The binder covers a patch of short strands, loops and a small helix on large ribosomal subunit protein uL24 from Gemmatimonadota. It is a helical minibinder of 94 residues that meets this surface mainly with its first and third helices. Every structure and every effect on binding here is a computed estimate, not a measurement.

Target sequence: MTRKKLSVRTGDTVRVIAGNYAGAQGQVLRTIPSRGLVVVQDVNMRKHHKRPVANARGGVTEGGIVTYEEPISVSNVMLLCPQCDEPSRVRRQRDADGTIERICKRCDHPIPMAG

Starting binder: SRQREYIFQLGQILDEMDDLIENHEELEEEEEDPEKLRRIKERLMEKFREAARRFRAIFKKVEDEEKRRELEEQFEEIEALVKKLKEKIERKMQ

Each variant edits the parent, meaning the best binder so far, and is compared with it.

Problem: Glu28Ala removes a helix 1 acid that has no steady contact with the target. Is it predicted to hurt binding?

Solution: No, it is predicted to help, and this variant becomes the parent. Ala28 makes no steady contact either, so the contacts do not explain the gain.

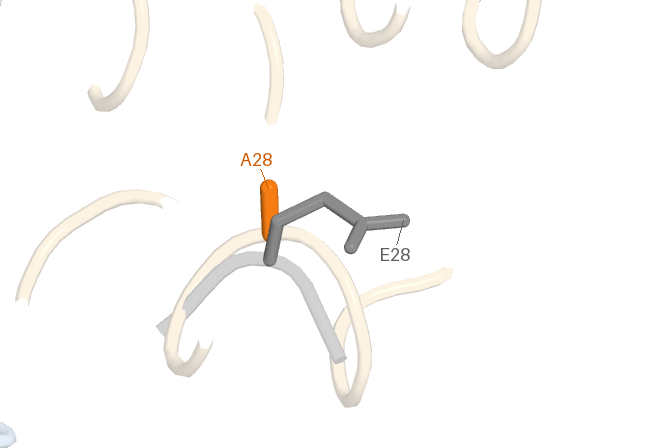
Glu28Ala, with the old side chain gray and the new one orange; target residues, blue in close-ups, are too distant to be drawn here. Here and below, any dashes link polar atoms that lie close in one sampled model; some don't hold up in repeat predictions, and the text doesn't count them.

Problem: In helix 3, Glu66 forms a salt bridge with target Arg46 and rests against His48, while binder Glu70 pairs with target Arg30. Both lie near the target's own Glu70. Would Glu66Gln with Glu70Arg be preferred over the parent?

Solution: No, the parent is predicted to bind far better. The variant cannot be placed reliably. Losing the salt bridges may outweigh any relief from repulsion, but neither edit is tested alone.

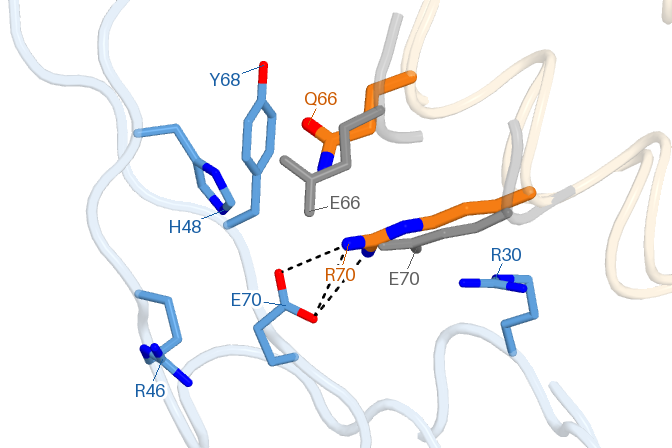
Glu66Gln and Glu70Arg with target Arg30, Arg46, His48, Tyr68 and Glu70.

Problem: Asn23 in helix 1 only grazes target Arg94, Gly98, Thr99 and Ile100. Does Asn23Asp make a better binder?

Solution: No, a worse one in the prediction. Asp23 holds no steady contact. In this parent, the new charge may fail to find a partner.

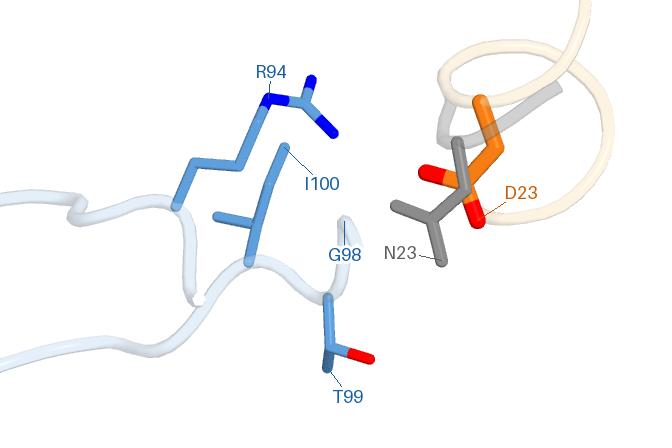
Asn23Asp with target Arg94, Gly98, Thr99 and Ile100.

Problem: Asp18 in helix 1 forms a salt bridge with target Arg3. Gln74 in helix 3 hydrogen-bonds to target Arg30 and the Thr31 backbone, and touches Ile32. Is binding enhanced by Asp18Leu with Gln74Ala?

Solution: No, predicted binding is greatly diminished, and no dependable pose emerges. Neither nonpolar replacement can make those polar bonds, a plausible cause, though the blame cannot be divided.

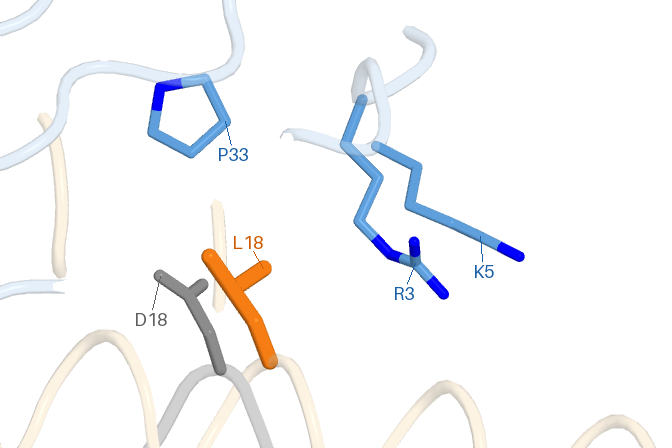
Asp18Leu with target Arg3, Lys5 and Pro33.

Problem: Glu22 in helix 1 pairs with target Lys5 and Arg92 and lies against Ile100. Does binding rise after Glu22Ser?

Solution: No, computed binding stays about flat, and the parent remains. Ser22 keeps only a contact with target Lys5, suggesting that these salt bridges add little overall.

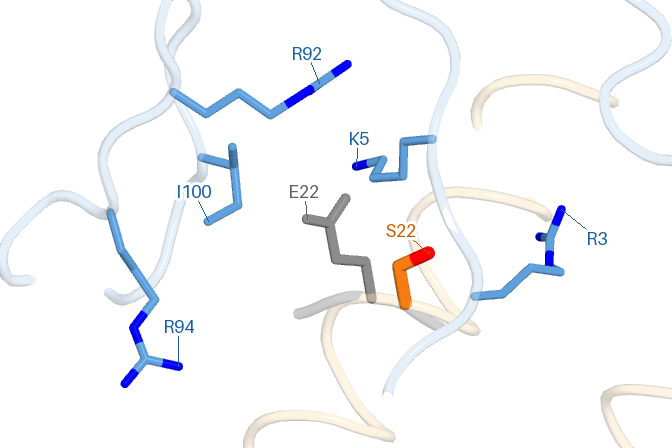
Glu22Ser with target Lys5, Arg92 and Ile100.

Problem: Leu27 in helix 1 has no lasting contact with the target. Is binding preserved with Leu27Phe?

Solution: No, it is predicted to be reduced. The ring reaches target Arg94 and Gly98, but the added contact neither helps overall nor explains the loss.

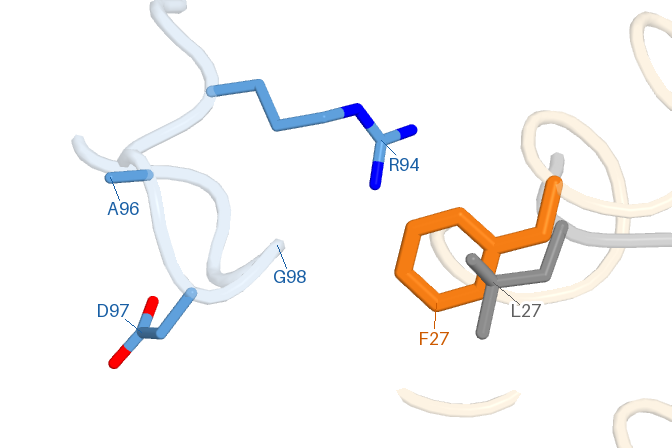
Leu27Phe with target Arg94, Ala96, Asp97 and Gly98.

Problem: Asp15 in helix 1 hydrogen-bonds to target Thr10 and Thr31, and to the Thr10 backbone. Should anyone ordering Asp15Gly expect it to hurt binding?

Solution: Yes, predicted binding suffers badly. Gly15 scarcely reaches target Thr10. Binder Phe8 loses contact with target Thr10 and Gly11, and the binder's own Gly11 loses its backbone bond to target Thr10. The aspartate probably anchors this stretch of helix.

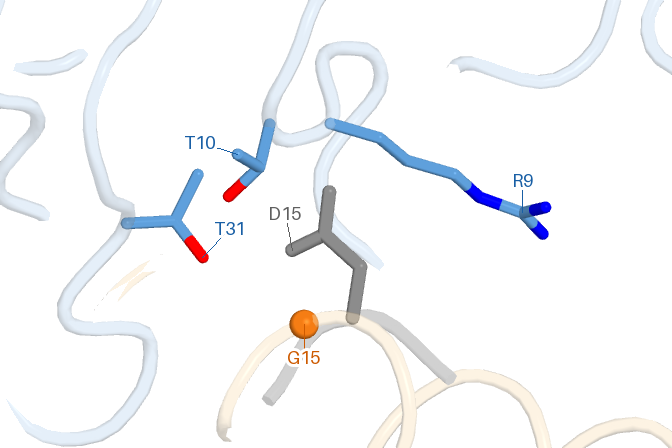
Asp15Gly with target Arg9, Thr10 and Thr31.

Problem: Binder Gly11 in helix 1 hydrogen-bonds through its backbone to target Thr10, while Arg43 in helix 2 has no steady target contact. Would Gly11Phe with Arg43Lys be preferred?

Solution: No, neither design is predicted to bind better, so the parent stays. Phe11 meets target Arg30 and the binder shifts, gaining contacts with target Arg94, Ile100 and Ala114 while losing others at His48, Thr67 and Tyr68. These changes may cancel.

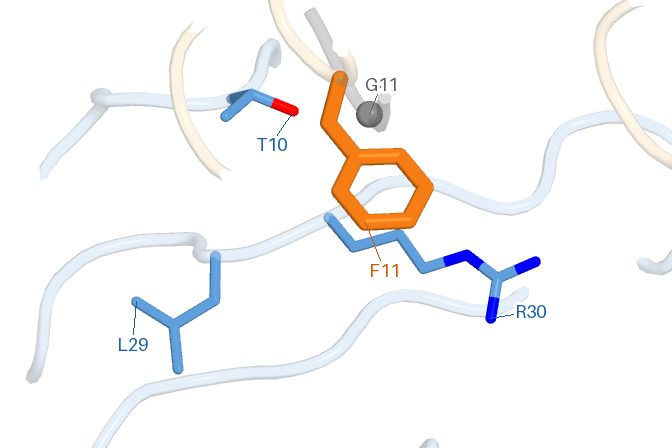
Gly11Phe with target Thr10, Leu29 and Arg30.

Problem: Glu22Asp shortens the acid that contacts target Lys5, Arg92 and Ile100. Leu71Glu replaces a helix 3 leucine resting on target Arg30. Does the pair make a better binder?

Solution: No, a worse one, as modelled. The pose shifts, Asp22 pairs with target Arg3 while still touching Lys5, and Glu71 has no steady partner. Lost packing or the shift may be responsible, but neither edit is isolated.

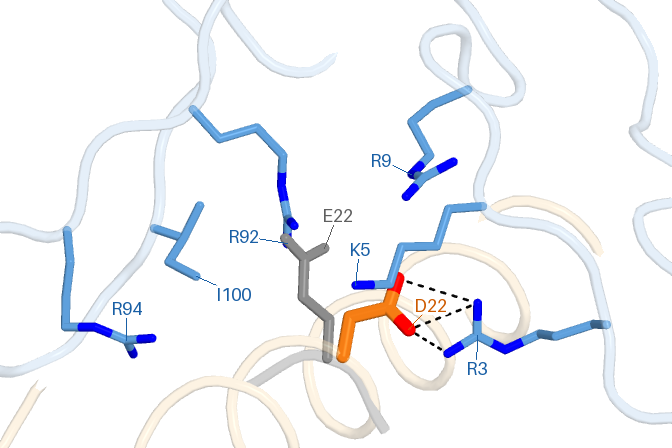
Glu22Asp with target Arg3, Lys5, Arg92 and Ile100.

Problem: Arg4, early in helix 1, forms a salt bridge with target Glu69 and bonds to the Thr67 backbone. Is binding enhanced by Arg4Asn?

Solution: No, predicted binding is diminished. Asn4 makes no steady contact, and binder Ile7 and Asp64 leave target Tyr68, although new hydrogen bonds appear elsewhere. Arginine's reach and charge probably help secure this end.

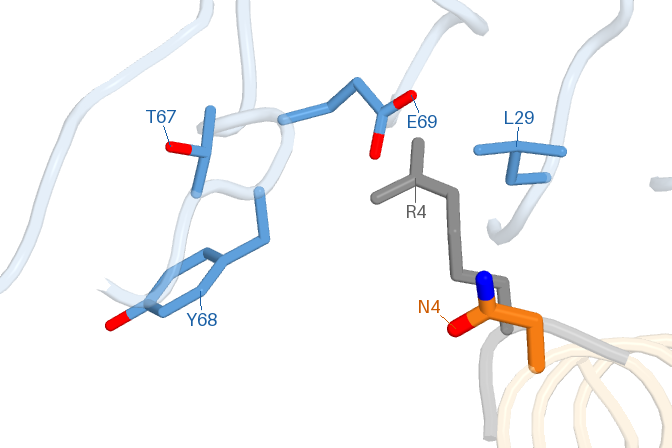
Arg4Asn with target Leu29, Thr67, Tyr68 and Glu69.

Problem: Gly11Ser adds a small polar side chain where the binder has only a backbone bond to target Thr10. Does binding rise?

Solution: Yes, it is predicted to rise, and this variant becomes the parent. Ser11 nestles against target Thr10 and Arg30, hydrogen-bonding to Thr10 and the Thr31 backbone. Binder Asp64 gains a salt bridge with target Lys50, while contacts with target His48, Thr67 and Tyr68 are lost. Serine plausibly fills a small gap that glycine leaves open.

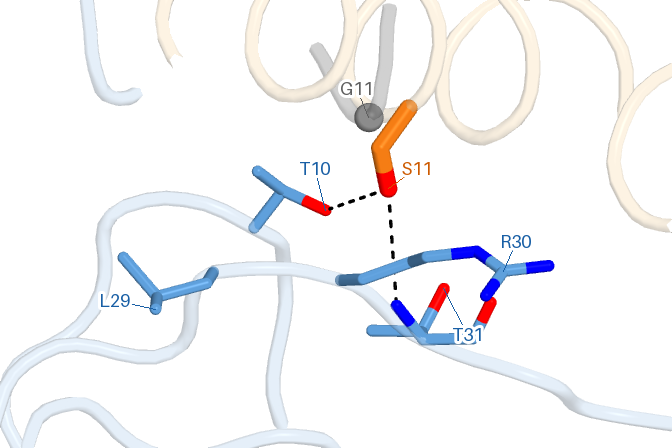
Gly11Ser with target Thr10, Leu29, Arg30 and Thr31.

Problem: Leu81 in helix 3 leans on target Arg3. Is binding preserved with Leu81Met?

Solution: Yes, essentially preserved in the prediction, and the parent stays. Met81 touches the same arginine, so either nonpolar side chain seems adequate.

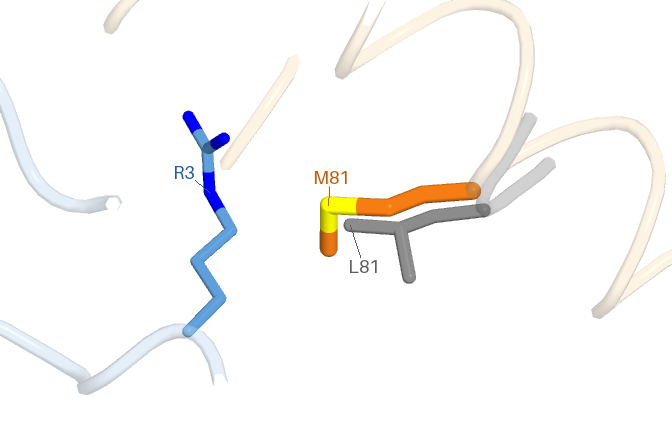
Leu81Met with target Arg3.

Problem: Gln12 in helix 1 touches target Thr10 and bonds to the Ala114 backbone. Does Gln12Lys hurt binding?

Solution: No, it is computed to be essentially neutral, and is not kept. Lys12 touches target Thr10 and Gly115. Binder Ser11 loses its hydrogen bonds, which hints that they are not the whole of serine's benefit.

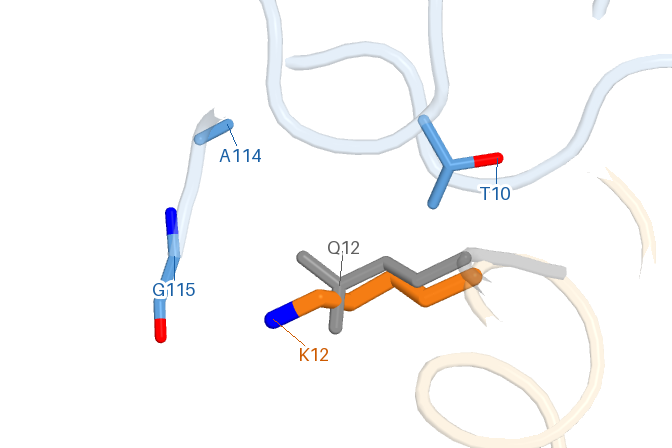
Gln12Lys with target Thr10, Ala114 and Gly115.

Problem: Gln12Lys and Leu81Met now come together, replacing the glutamine at target Thr10 and Ala114 and the leucine at target Arg3. Would this variant be preferred?

Solution: No, predicted binding is about equal, and the parent remains. Lys12 touches target Thr10, Met81 touches target Arg3, and binder Ser11 again loses its hydrogen bonds. The edits show no sign of cooperating.

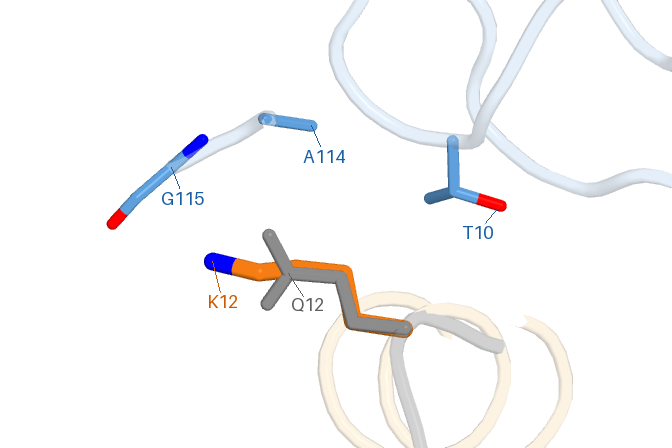
Gln12Lys in the paired variant, with target Thr10, Ala114 and Gly115.

Problem: In helix 1, Ser11 contacts target Thr10, Arg30 and Thr31, and Asp19 pairs with target Arg9 and Arg92. Does Ser11Tyr with Asp19Phe make a better binder?

Solution: No, a far worse one by prediction. Tyr11 touches and hydrogen-bonds to target Arg30, which loses its bond to binder Gln74. Phe19 rests on target Arg9 without the salt bridges. Since a ring at position 11 is tolerated in an earlier variant, the lost charge is a reasonable suspect, though either edit could contribute.

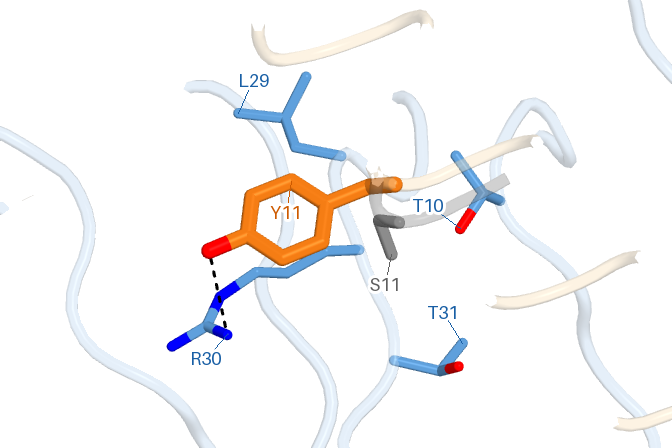
Ser11Tyr with target Thr10, Leu29, Arg30 and Thr31.

Problem: Binder Asp15 lies against target Arg9 and bonds to Thr10 and Thr31. Is binding enhanced by Asp15Ile?

Solution: No, modelled binding is sharply diminished, and the binder's placement becomes uncertain. Isoleucine's side chain cannot accept hydrogen bonds, and bulk apparently is no substitute.

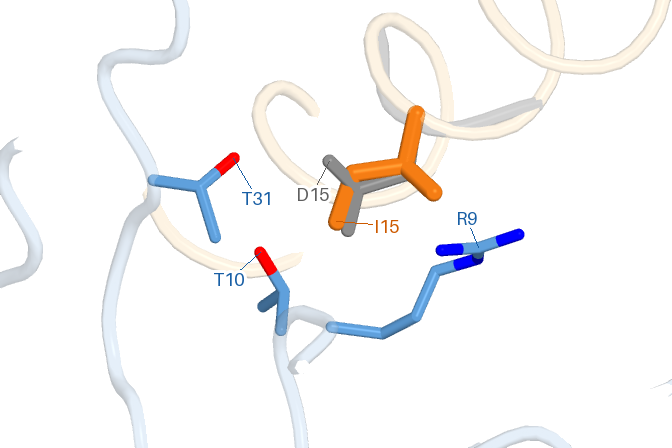
Asp15Ile, laid onto the parent's pose, with target Arg9, Thr10 and Thr31.

Problem: Phe8 in helix 1 covers target Thr10, Gly11, Gln27 and Leu29, while binder Asp15 bonds to target Thr10 and Thr31. Does binding rise after Phe8Thr with Asp15Gln?

Solution: No, it is predicted to fall steeply, with no trustworthy pose. Losing the aspartate could suffice, judging by its other replacements, so the cost of removing the ring remains unknown.

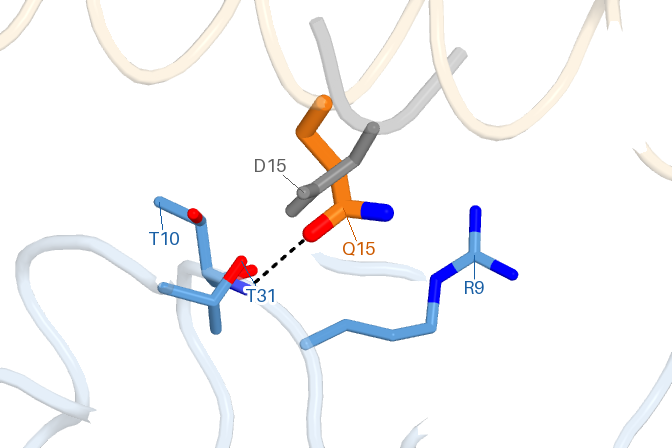
Asp15Gln with target Arg9, Thr10 and Thr31.

Problem: Binder Asn23 now touches target Gly98 and Ile100 and bonds to the Gly98 backbone. Lys67 in helix 3 rests on target Tyr68, near the like charge of Arg30. Is binding preserved with Asn23Asp and Lys67Met?

Solution: Preserved and improved, as predicted, and both edits are kept. Asp23 forms a salt bridge with target Arg92 and touches Ile100, while Met67 lies against target Arg30. Other contacts rearrange: binder Glu26 also pairs with target Arg92, while binder Ser11 loses its hydrogen bonds and Asp15 its bond to target Thr31. Trading repulsion for packing may help. However, Asn23Asp alone fares worse in an earlier parent and Lys67Met is never tested alone, so the credit belongs to the pair.

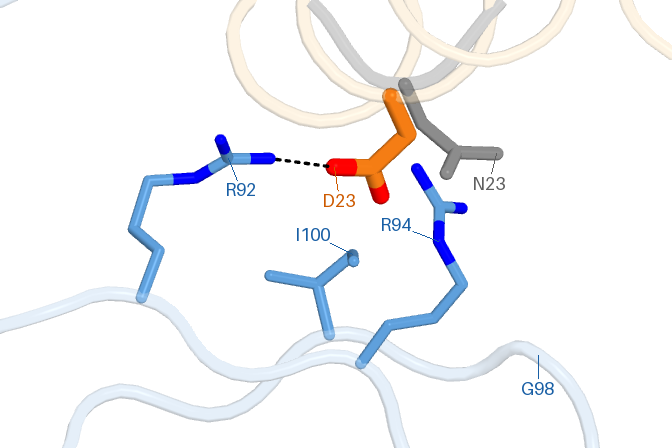
Asn23Asp with target Arg92, Arg94, Gly98 and Ile100.

The best design overall carries Gly11Ser, Asn23Asp, Glu28Ala and Lys67Met. It is predicted to bind far better than the start, with a confidently modelled interface.

Final binder: SRQREYIFQLSQILDEMDDLIEDHEELAEEEEDPEKLRRIKERLMEKFREAARRFRAIFKKVEDEEMRRELEEQFEEIEALVKKLKEKIERKMQ

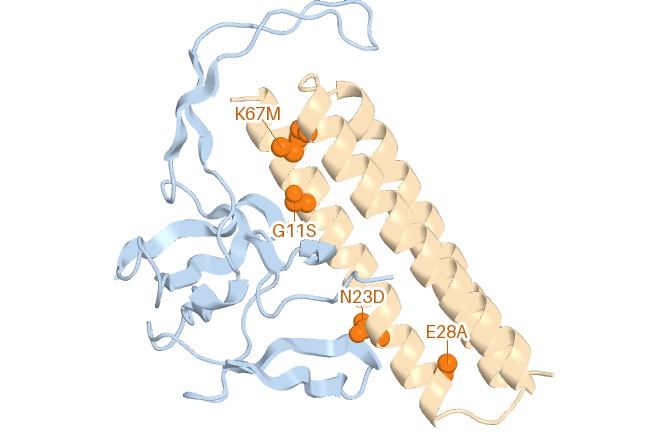
The final complex, with the target pale blue, the binder pale orange and side chains that differ from the start as orange spheres.

Against this target, the predictions most clearly favor aspartate at binder position 15, hydrogen-bonded to target Thr10. Nearby, a small serine at 11 improves on glycine, and Phe8 covers target Gln27 and Leu29, although its separate value is untested. A long, positive side chain at 4 suits target Glu69.

The target's Arg3, Lys5, Arg9, Arg30 and Arg92 make much of the remaining surface positive. The favored binder meets them with acids at 18, 19, 23 and 70, glutamine at 74, and methionine at 67, though the support comes from paired edits and the acid at 23 depends on context. Positions 12, 22 and 81 tolerate lysine, serine and methionine respectively, and alanine at 28 is favored without steady target contact.

The predictions argue against replacing binder Asp15, shortening Arg4 or putting a ring at 27. They also disfavor the combinations that turn acids facing target arginines into nonpolar or positive residues.